# Designing a minibinder for a DUF5753 domain-containing protein

Our target is a DUF5753 domain-containing protein.

Target sequence: MGIVPYGGRMELQQVNTAALVELVNQHLANNGVEFVSASEMPVGPFGTSVFGTIKGYPVRLDFVINPANDRRAVHLFDIRTKDLLAERLMAPTFDEAIDDYPWAATIAALVLT

Starting binder: NDEAEDGKPIHSQEDIFDAIAELLDGFGEKLLELEDEKERLGMSDAEFRRRLRRLKAKYMRKKKRIYRRAMRFYRRLYRRLGLPFSDFNQ

Folding the sequences together gives this model.
């Protein structure tokens, strides 16, 4: 079950998707690639997902909020295989989740799939 | 043709995340199919955008059903715990 939100209210979380994608792209630039966003699917209090490409590979970036414990994660999916390309890392903020995500290994895995 | 409109029962938070994952996987599959169709059939950008809009609307309706069921689950949980609850009204 996990920890339930205090106050008994499921509030809409404000996700600045453009800012998060820009932060992801700072990390991807260190690996010579870029995420090109195409479409967003907001998922309400649970975060948002952004569909796009890296090097032409169709991918989905999930910015996940767990409202039970207010933890956040980023994870990258290969849309073709539906595979999570790297271990999910939960953190108190999206900035920390993005900073801790293994981008170099994840990109290597993407091109090998 | 379609899976059940309500989807799988939601009895836990894990069921909510599973339902969301299924929604996103389904949308991703249909998006790739549409992109492949655009290339294969020479679909115009305008027709592609129209088809994409309809696809997004379909999946937004599926998302809303998941949210309603998720809010019912949390409302029942908070009632059991003796806590007040309100959901999104947007």
């Amino acid at each position: 079950m996990g920890i339930v939100p205090y106050g008994g209210r499921m509030e809409l979380q404000q996700v600045n998707t453009a800012a998060l994608v820009e932060l992801v792209n700072q990390h991807l630039a260190n690996n010579g690639v870029e995420f090109v966003s195409a479409s967003e699917m907001p998922v309400g209090p649970f975060g948002t997902s952004v569909f796009g490409t890296i090097k032409g590979y169709p991918v989905r970036l999930d910015f996940v909020i767990n409202p039970a414990n207010d933890r956040r994660a980023v994870h990258l999916f290969d849309i073709r295989t539906k595979d999570l390309l790297a271990e999910r890392l939960m953190a108190p903020t999206f900035d920390e989740a993005i900073d801790d995500y293994p981008w170099a290994a994840t990109i290597a895995a993407l091109v090998l799939t | 043709n379609d899976e059940a409109e309500d989807g799988k029962p939601i009895h836990s938070q894990e069921d909510i995340f599973d339902a969301i994952a299924e929604l996103l996987d389904g949308f991703g599959e249909k998006l790739l199919e549409l992109e492949d169709e655009k290339e294969r059939l020479g679909m115009s950008d305008a027709e592609f955008r129209r088809r994409l809009r309809r696809l997004k609307a379909k999946y937004m309706r599926k998302k809303k059903r998941i949210y309603r069921r998720a809010m019912r689950f949390y409302r029942r949980l908070y009632r059991r715990l003796g806590l007040p609850f309100s959901d999104f009204n947007q």

All structures and binding effects here are computed, and none has been tested experimentally.

## Helix 2 and its neighbors

We begin with Ala21Gly, in the binder's helix 2, where alanine has no steady contact with the target. With glycine in place, predicted binding rises, and this variant becomes our reference, the design we build on and compare against. Gly21 has no steady partner either. Binder Lys63 gains packing against target Val43, but the contacts offer no direct explanation.

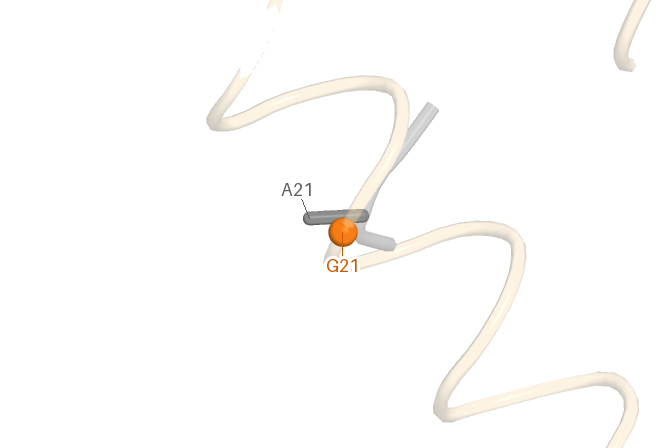
Ala21Gly, with the old side chain in gray and the new in orange; target residues, blue in these close-ups, are too distant to appear here. In every panel, a dashed line is a polar contact in that particular model; the description keeps to bonds found in a majority of the models.

Next comes Phe27Leu+Glu29Arg+Tyr74Arg. On the target, Phe27 touches Met41 and Phe51, Glu29 forms a salt bridge with Lys82, and Tyr74 reaches from helix 3 to Phe46 and Pro67. This set is predicted to fall far short of the reference, and no reliable pose emerges. Losing aromatic packing and reversing a paired charge could both hurt, but we cannot separate them.

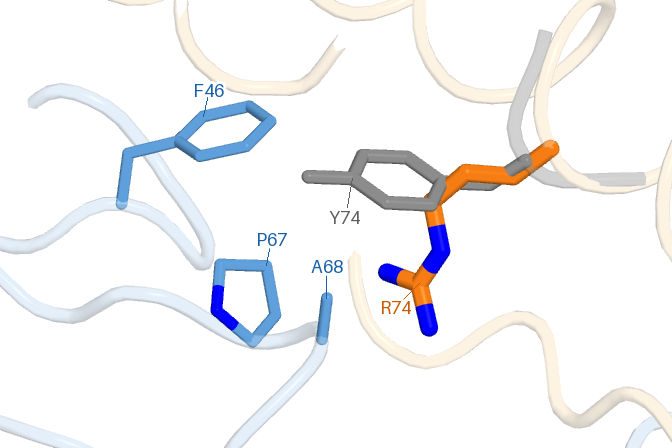
Tyr74Arg, overlaid on the earlier pose, with target Phe46, Pro67 and Ala68.

Consider Leu31Met, where the helix 2 leucine rests against target Phe51. There is reason to expect that binding becomes neither stronger nor weaker, so we keep leucine. Methionine holds on to Phe51 and also reaches target Ser39, suggesting that another flexible hydrophobic side chain can do the same job.

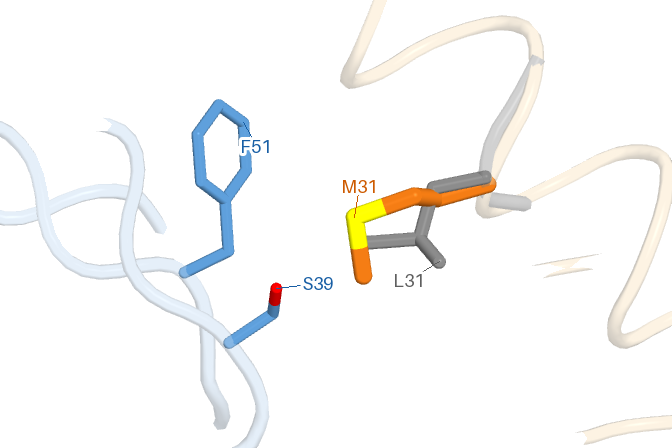
Leu31Met beside target Ser39 and Phe51.

## Helix 3 and the tail, alongside helix 2

Now take Lys56Tyr+Phe85Leu+Ser86Ala. Lys56, in helix 3, hydrogen-bonds to target Ser39. In the tail loop, Phe85 grazes target Tyr6 and Ser86 packs against it. What follows is a large predicted impairment, and the binder cannot be placed with confidence. Replacing the lysine may cost its hydrogen bond, although the tail changes could matter as much.

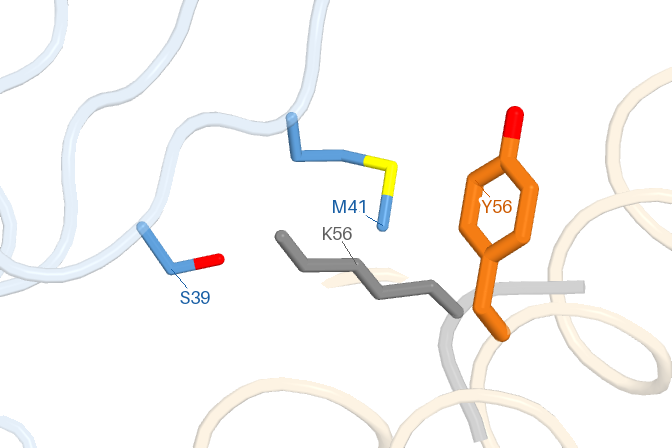
Lys56Tyr, overlaid on the earlier pose, with target Ser39 and Met41.

Our next variant is Asp25Arg+Lys63Phe+Phe88Pro. Asp25, in helix 2, forms a salt bridge with target Arg60 and touches Lys82. Lys63, in helix 3, hydrogen-bonds to the backbone of target Pro42 and touches Val43, while the tail's Phe88 lies against target Met10 and Pro45. With these changes in place, predicted binding rises sharply, giving us a new reference.

Arg25 now lies along target Arg80, Thr81 and Lys82, Phe63 covers target Val43, Gly44 and Phe46, and Pro88 touches target Met10. Binder Phe17 and Ile20 gain target Ala86 and Leu84, respectively. The salt bridges from binder positions 25 and 29 disappear, as does the hydrogen bond from binder Gln13 to target Asn66. Broader nonpolar packing plausibly outweighs those losses, though no single change can take the credit.

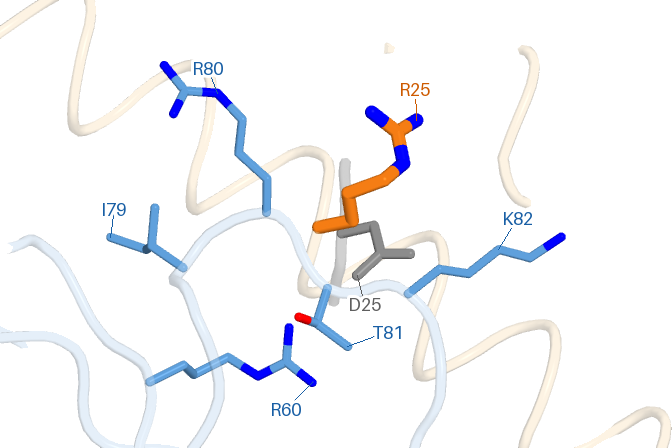
Asp25Arg among target Arg60, Ile79, Arg80, Thr81 and Lys82.

Staying in the tail, we have Ser86Lys, where serine now only skims target Gly8, Arg9 and Met10. The variant is predicted to outperform the reference, and takes its place. Lysine skims the same residues, while binder Tyr74 gains contact with target Pro67. The benefit may be indirect, since the local contacts do not explain it.

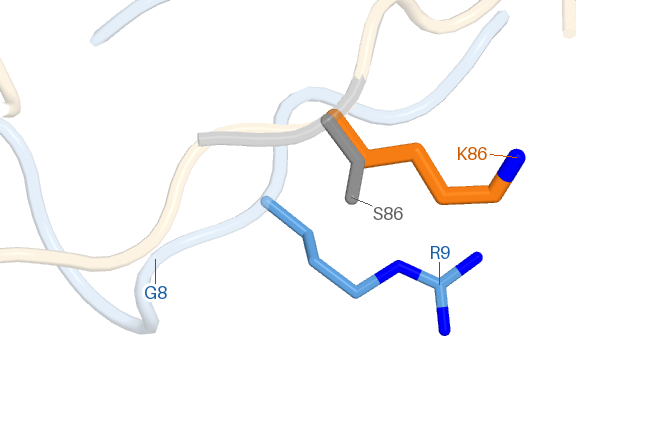
Ser86Lys near target Gly8 and Arg9.

## Around helix 2 and the flanking loops

Gly21Tyr puts a large ring where glycine lightly brushes target Thr81, Lys82 and Leu84. We can expect weaker binding, so glycine stays. Tyrosine packs against target Val64 and Leu84 and hydrogen-bonds to His75, but binder Phe17, Ile20 and Met60 lose target Leu89, Leu84 and Pro42, respectively. The ring seems to make its own contacts at its neighbors' expense.

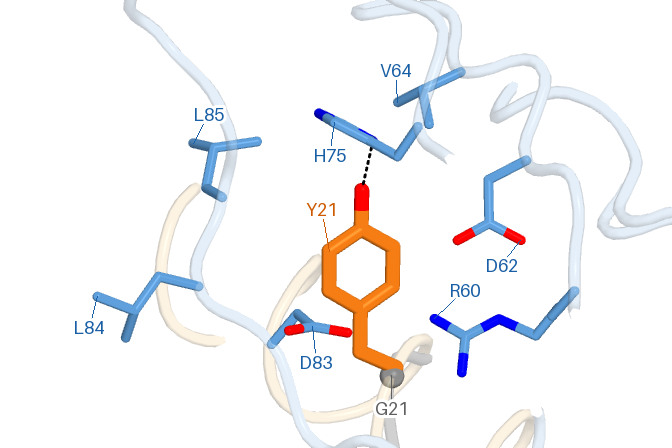
Gly21Tyr with nearby target residues, including Val64, His75 and Leu84.

Ile10Phe sits in the loop before helix 2, where isoleucine has no lasting target contact. What follows is essentially no net effect on predicted binding, and the reference stands. Binder Pro88 picks up target Glu11, but the new ring finds no partner, probably because it lies outside the interface.

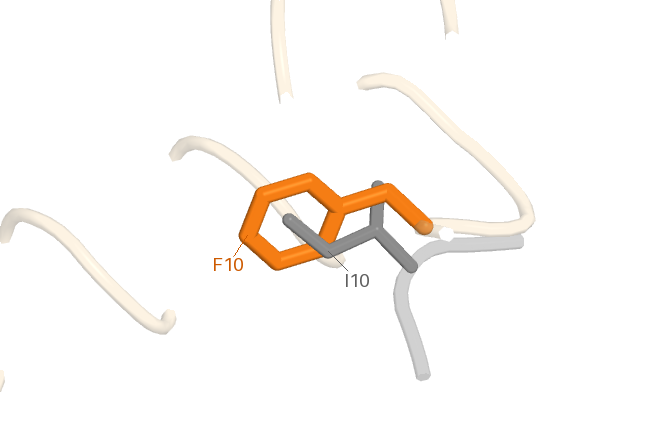
Ile10Phe, with no target residue close enough to draw.

Now consider Arg25Asp+Phe63Gln+Pro88Phe. On the target, Arg25 touches Arg80, Thr81 and Lys82; Phe63 covers Val43, Gly44 and Phe46; and Pro88 meets Met10, Leu12 and Pro45. With this set in place, predicted binding falls, so we leave it behind.

Binder Asp25 and Glu29 recover their salt bridges, and Gln63 hydrogen-bonds to the backbone of target Pro42. Yet glutamine misses target Phe46, Phe88 keeps only target Pro45, and helix 2 loses packing against target Leu84, Ala86 and Leu89. Again, the nonpolar contacts appear to be worth more than these polar links.

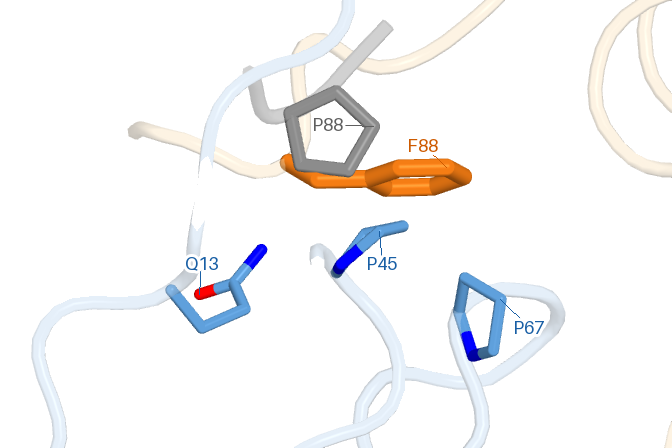
Pro88Phe, with the old binder overlaid on the new pose, near target Gln13, Pro45 and Pro67.

## The hydrophobic faces of the helices

Ile16Tyr changes a helix 2 residue that sits against target Phe46. This variant is predicted to trail the reference by a wide margin. The pose shifts, tyrosine only grazes target Pro45, binder Ile20 loses target Phe46, and binder Phe17 loses target Ala86 and Leu89. The larger, polar-tipped ring probably cannot fit where isoleucine does.

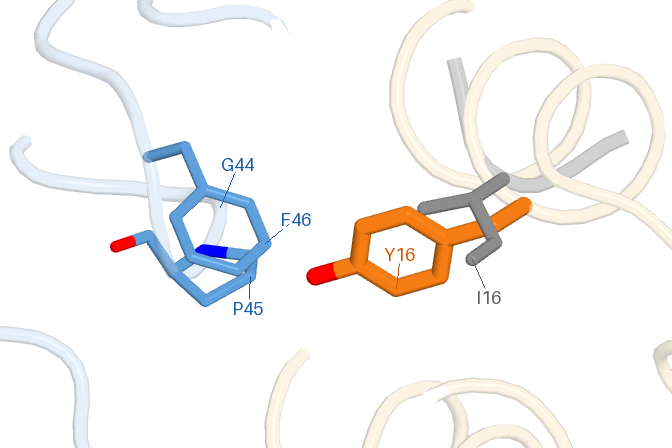
Ile16Tyr beside target Gly44, Pro45 and Phe46.

With Leu31Gln, we return to the leucine against target Phe51. There is reason to expect much weaker binding. The binder shifts, and glutamine hydrogen-bonds to target Thr53 instead of packing against the ring. Since methionine is tolerated here, hydrophobic character seems more important than exact shape.

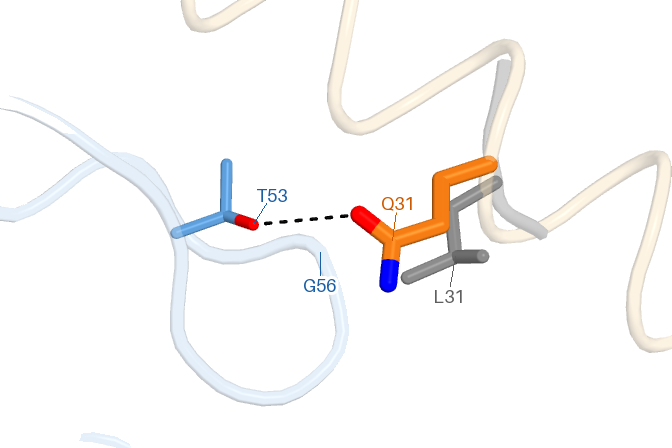
Leu31Gln, with the old binder overlaid on the new pose, near target Thr53 and Gly56.

Leu23Phe enlarges a helix 2 residue that scarcely reaches target Val43. The predicted consequence is impaired binding. Phenylalanine does pack against target Met41 and Val43, but binder Phe17 loses target Leu89. Extra bulk here may disturb how the rest of the helix settles.

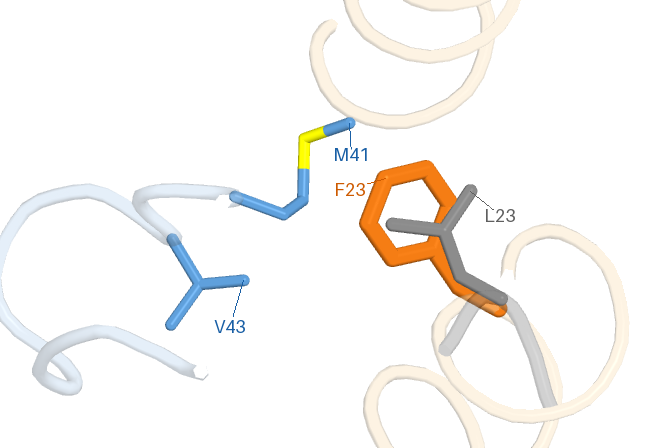
Leu23Phe beside target Met41 and Val43.

Over on helix 3, Tyr67Phe removes the hydroxyl from a ring resting on target Pro45. With phenylalanine in place, modeled binding falls. The ring still meets Pro45, so the contacts leave the loss unexplained. The hydroxyl may matter: in the starting design, this tyrosine hydrogen-bonds to the backbone of target Val43 and Gly44.

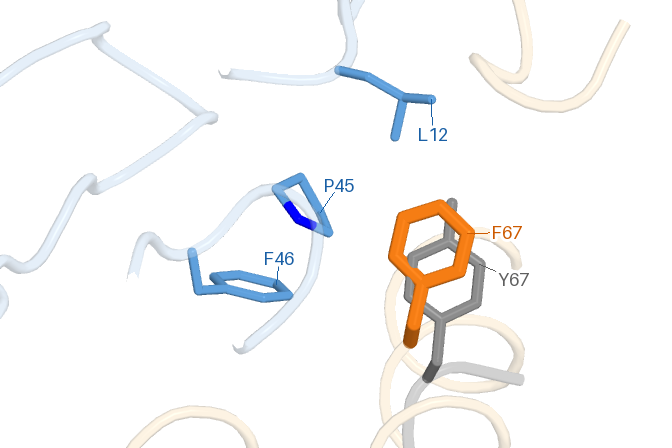
Tyr67Phe with target Leu12, Pro45 and Phe46.

## Along helix 2 and across the target's strands

Phe17Met replaces a ring nestled among target Phe46, Val64, Ala86 and Leu89. In the predictions, it underperforms the reference. Methionine keeps target Phe46 and finds Leu85 but gives up the other partners, suggesting that a slender chain cannot span this patch as a broad ring does.

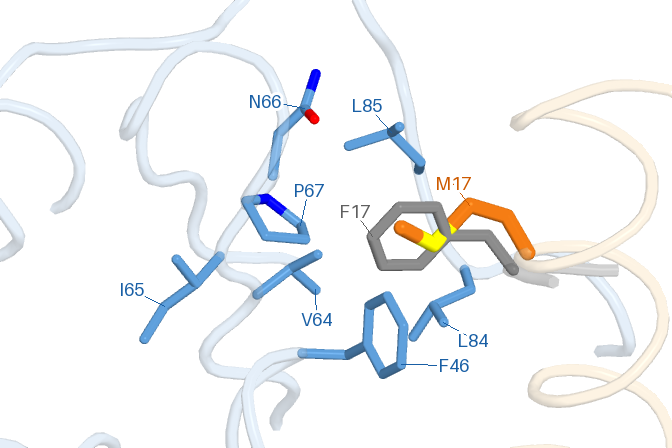
Phe17Met among target residues including Phe46, Val64 and Leu85.

One turn earlier is Gln13Asp, where glutamine makes glancing contact with target Ile3, Asn66 and Ala68. We have reason to expect far weaker binding. Aspartate gains a hydrogen bond to target Asn66, but binder Ile20 and Pro88 lose target Leu84 and Leu12, respectively. Accommodating a shorter, charged side chain may cost more than the bond returns.

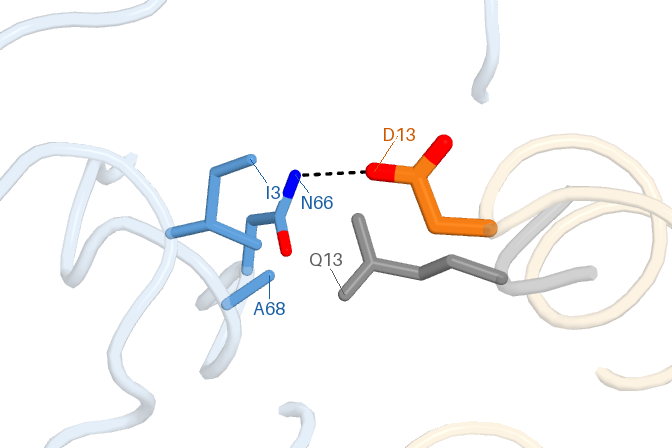
Gln13Asp near target Ile3, Asn66 and Ala68.

Next is Gly21Tyr+Leu24Gln+Leu77Tyr. On the target, Gly21 skirts Thr81, Lys82 and Leu84; Leu24 sits among Met41, Ser49, Phe51, Arg60 and Leu84; and Leu77, in helix 3, touches Ile3. What follows is a severe loss of predicted binding.

Gln24 hydrogen-bonds to target Ser49 and keeps Arg60 but loses its hydrophobic partners. Tyr21 meets target Leu85, and Tyr77 has no steady contact. A new salt bridge from binder Asp18 to target Arg88 does not rescue the variant. Lost packing at position 24 is a plausible cause, but remember that Gly21Tyr is unfavorable even alone.

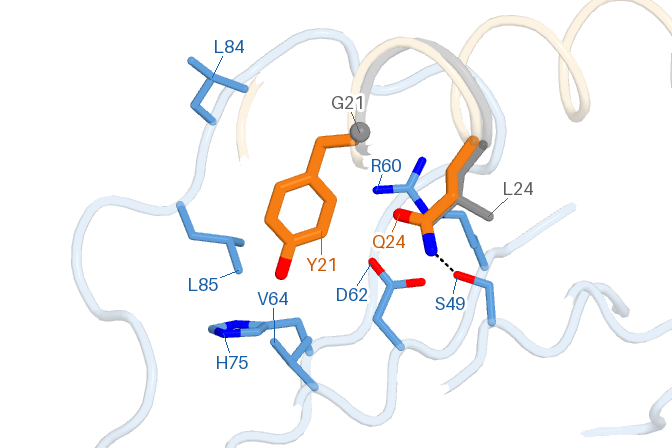
Gly21Tyr+Leu24Gln among target residues including Ser49, Arg60, Leu84 and Leu85.

Gln13Ile revisits the glutamine at the fringe of target Ile3, Asn66 and Ala68. With isoleucine in place, computed binding falls. It only brushes target Asn66 and Ala68, so the contacts tell us little. Taken with the aspartate result, this suggests that a longer, neutral, polar side chain suits the site.

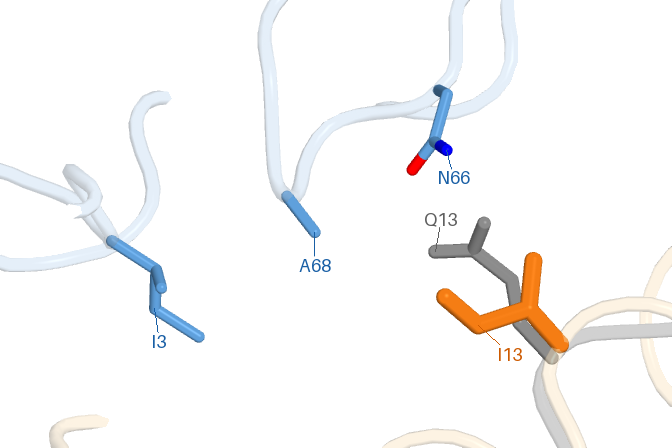
Gln13Ile near target Ile3, Asn66 and Ala68.

Phe27Glu replaces the ring lying against target Met41 and Phe51. Its predicted standing is far below the reference, with no dependable pose to inspect. A carboxylate is costly to remove from water, and these nonpolar partners probably offer nothing in exchange.

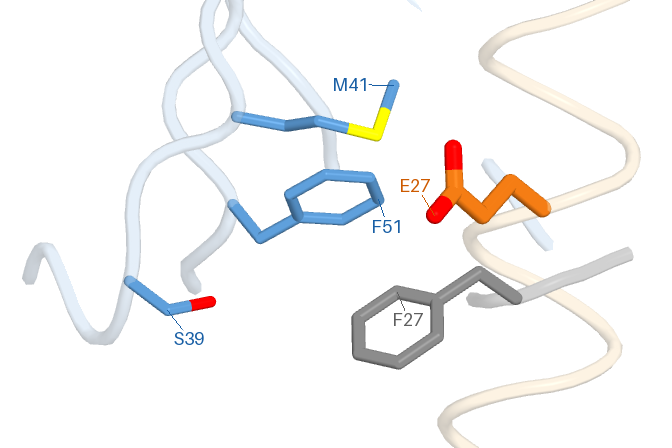
Phe27Glu with target Ser39, Met41 and Phe51.

Now take Phe17Pro+Glu22Lys+Lys56Leu. On the target, Phe17 contacts Phe46, Val64, Ala86 and Leu89; Glu22 just reaches Lys82; and Lys56 hydrogen-bonds to the backbone of Glu40. We can expect much weaker binding, and the pose is uncertain. Proline may distort helix 2 as well as removing the ring, though the charge reversal and the loss of Lys56 could also contribute.

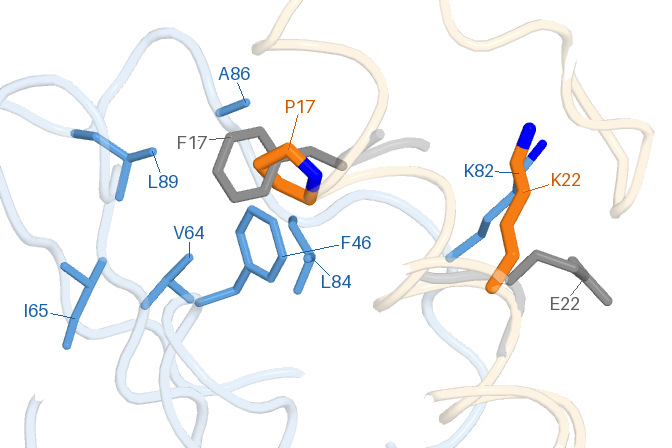
Phe17Pro+Glu22Lys, overlaid on the earlier pose, with target residues including Phe46, Val64, Lys82 and Leu89.

## The whole interface

Our best design carries Ala21Gly+Asp25Arg+Lys63Phe+Ser86Lys+Phe88Pro. It is predicted to bind far better than the starting design, with a confidently modeled interface.

Final binder: NDEAEDGKPIHSQEDIFDAIGELLRGFGEKLLELEDEKERLGMSDAEFRRRLRRLKAKYMRKFKRIYRRAMRFYRRLYRRLGLPFKDPNQ

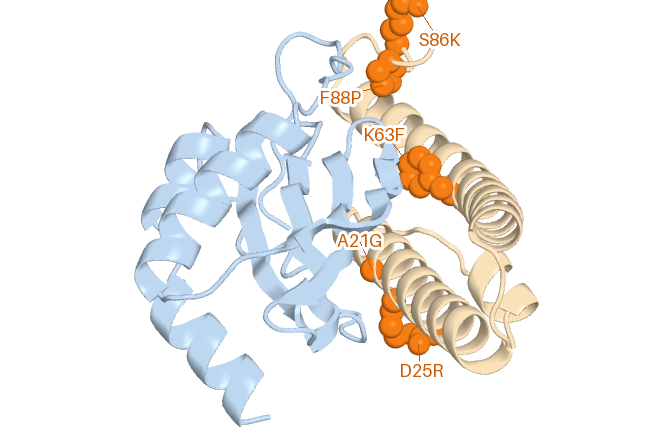
The final complex, with the target in pale blue, the binder in pale orange and the side chains that differ from the start as orange spheres.

So what does this target want? The predictions favor a closely fitted hydrophobic face on binder helix 2. That means aliphatic Ile16 and aromatic Phe17 against target Phe46, aromatic Phe27 against target Met41 and Phe51, and leucine or methionine at position 31. Binder Ile20 and Leu24 fill out this face, although neither is changed alone.

Around that core, the predictions favor glycine at binder position 21, glutamine at 13, tyrosine at 67 and lysine at 86. Arg25, Phe63 and Pro88 are favored as a group, with Phe63 extending the packing over target Val43, Gly44 and Phe46.

They argue against bulky rings at binder positions 16, 21 and 23, a negative charge at 13 or 27, and a polar side chain at 31. Above all, they favor preserving the hydrophobic fit over gaining a hydrogen bond or salt bridge at its expense.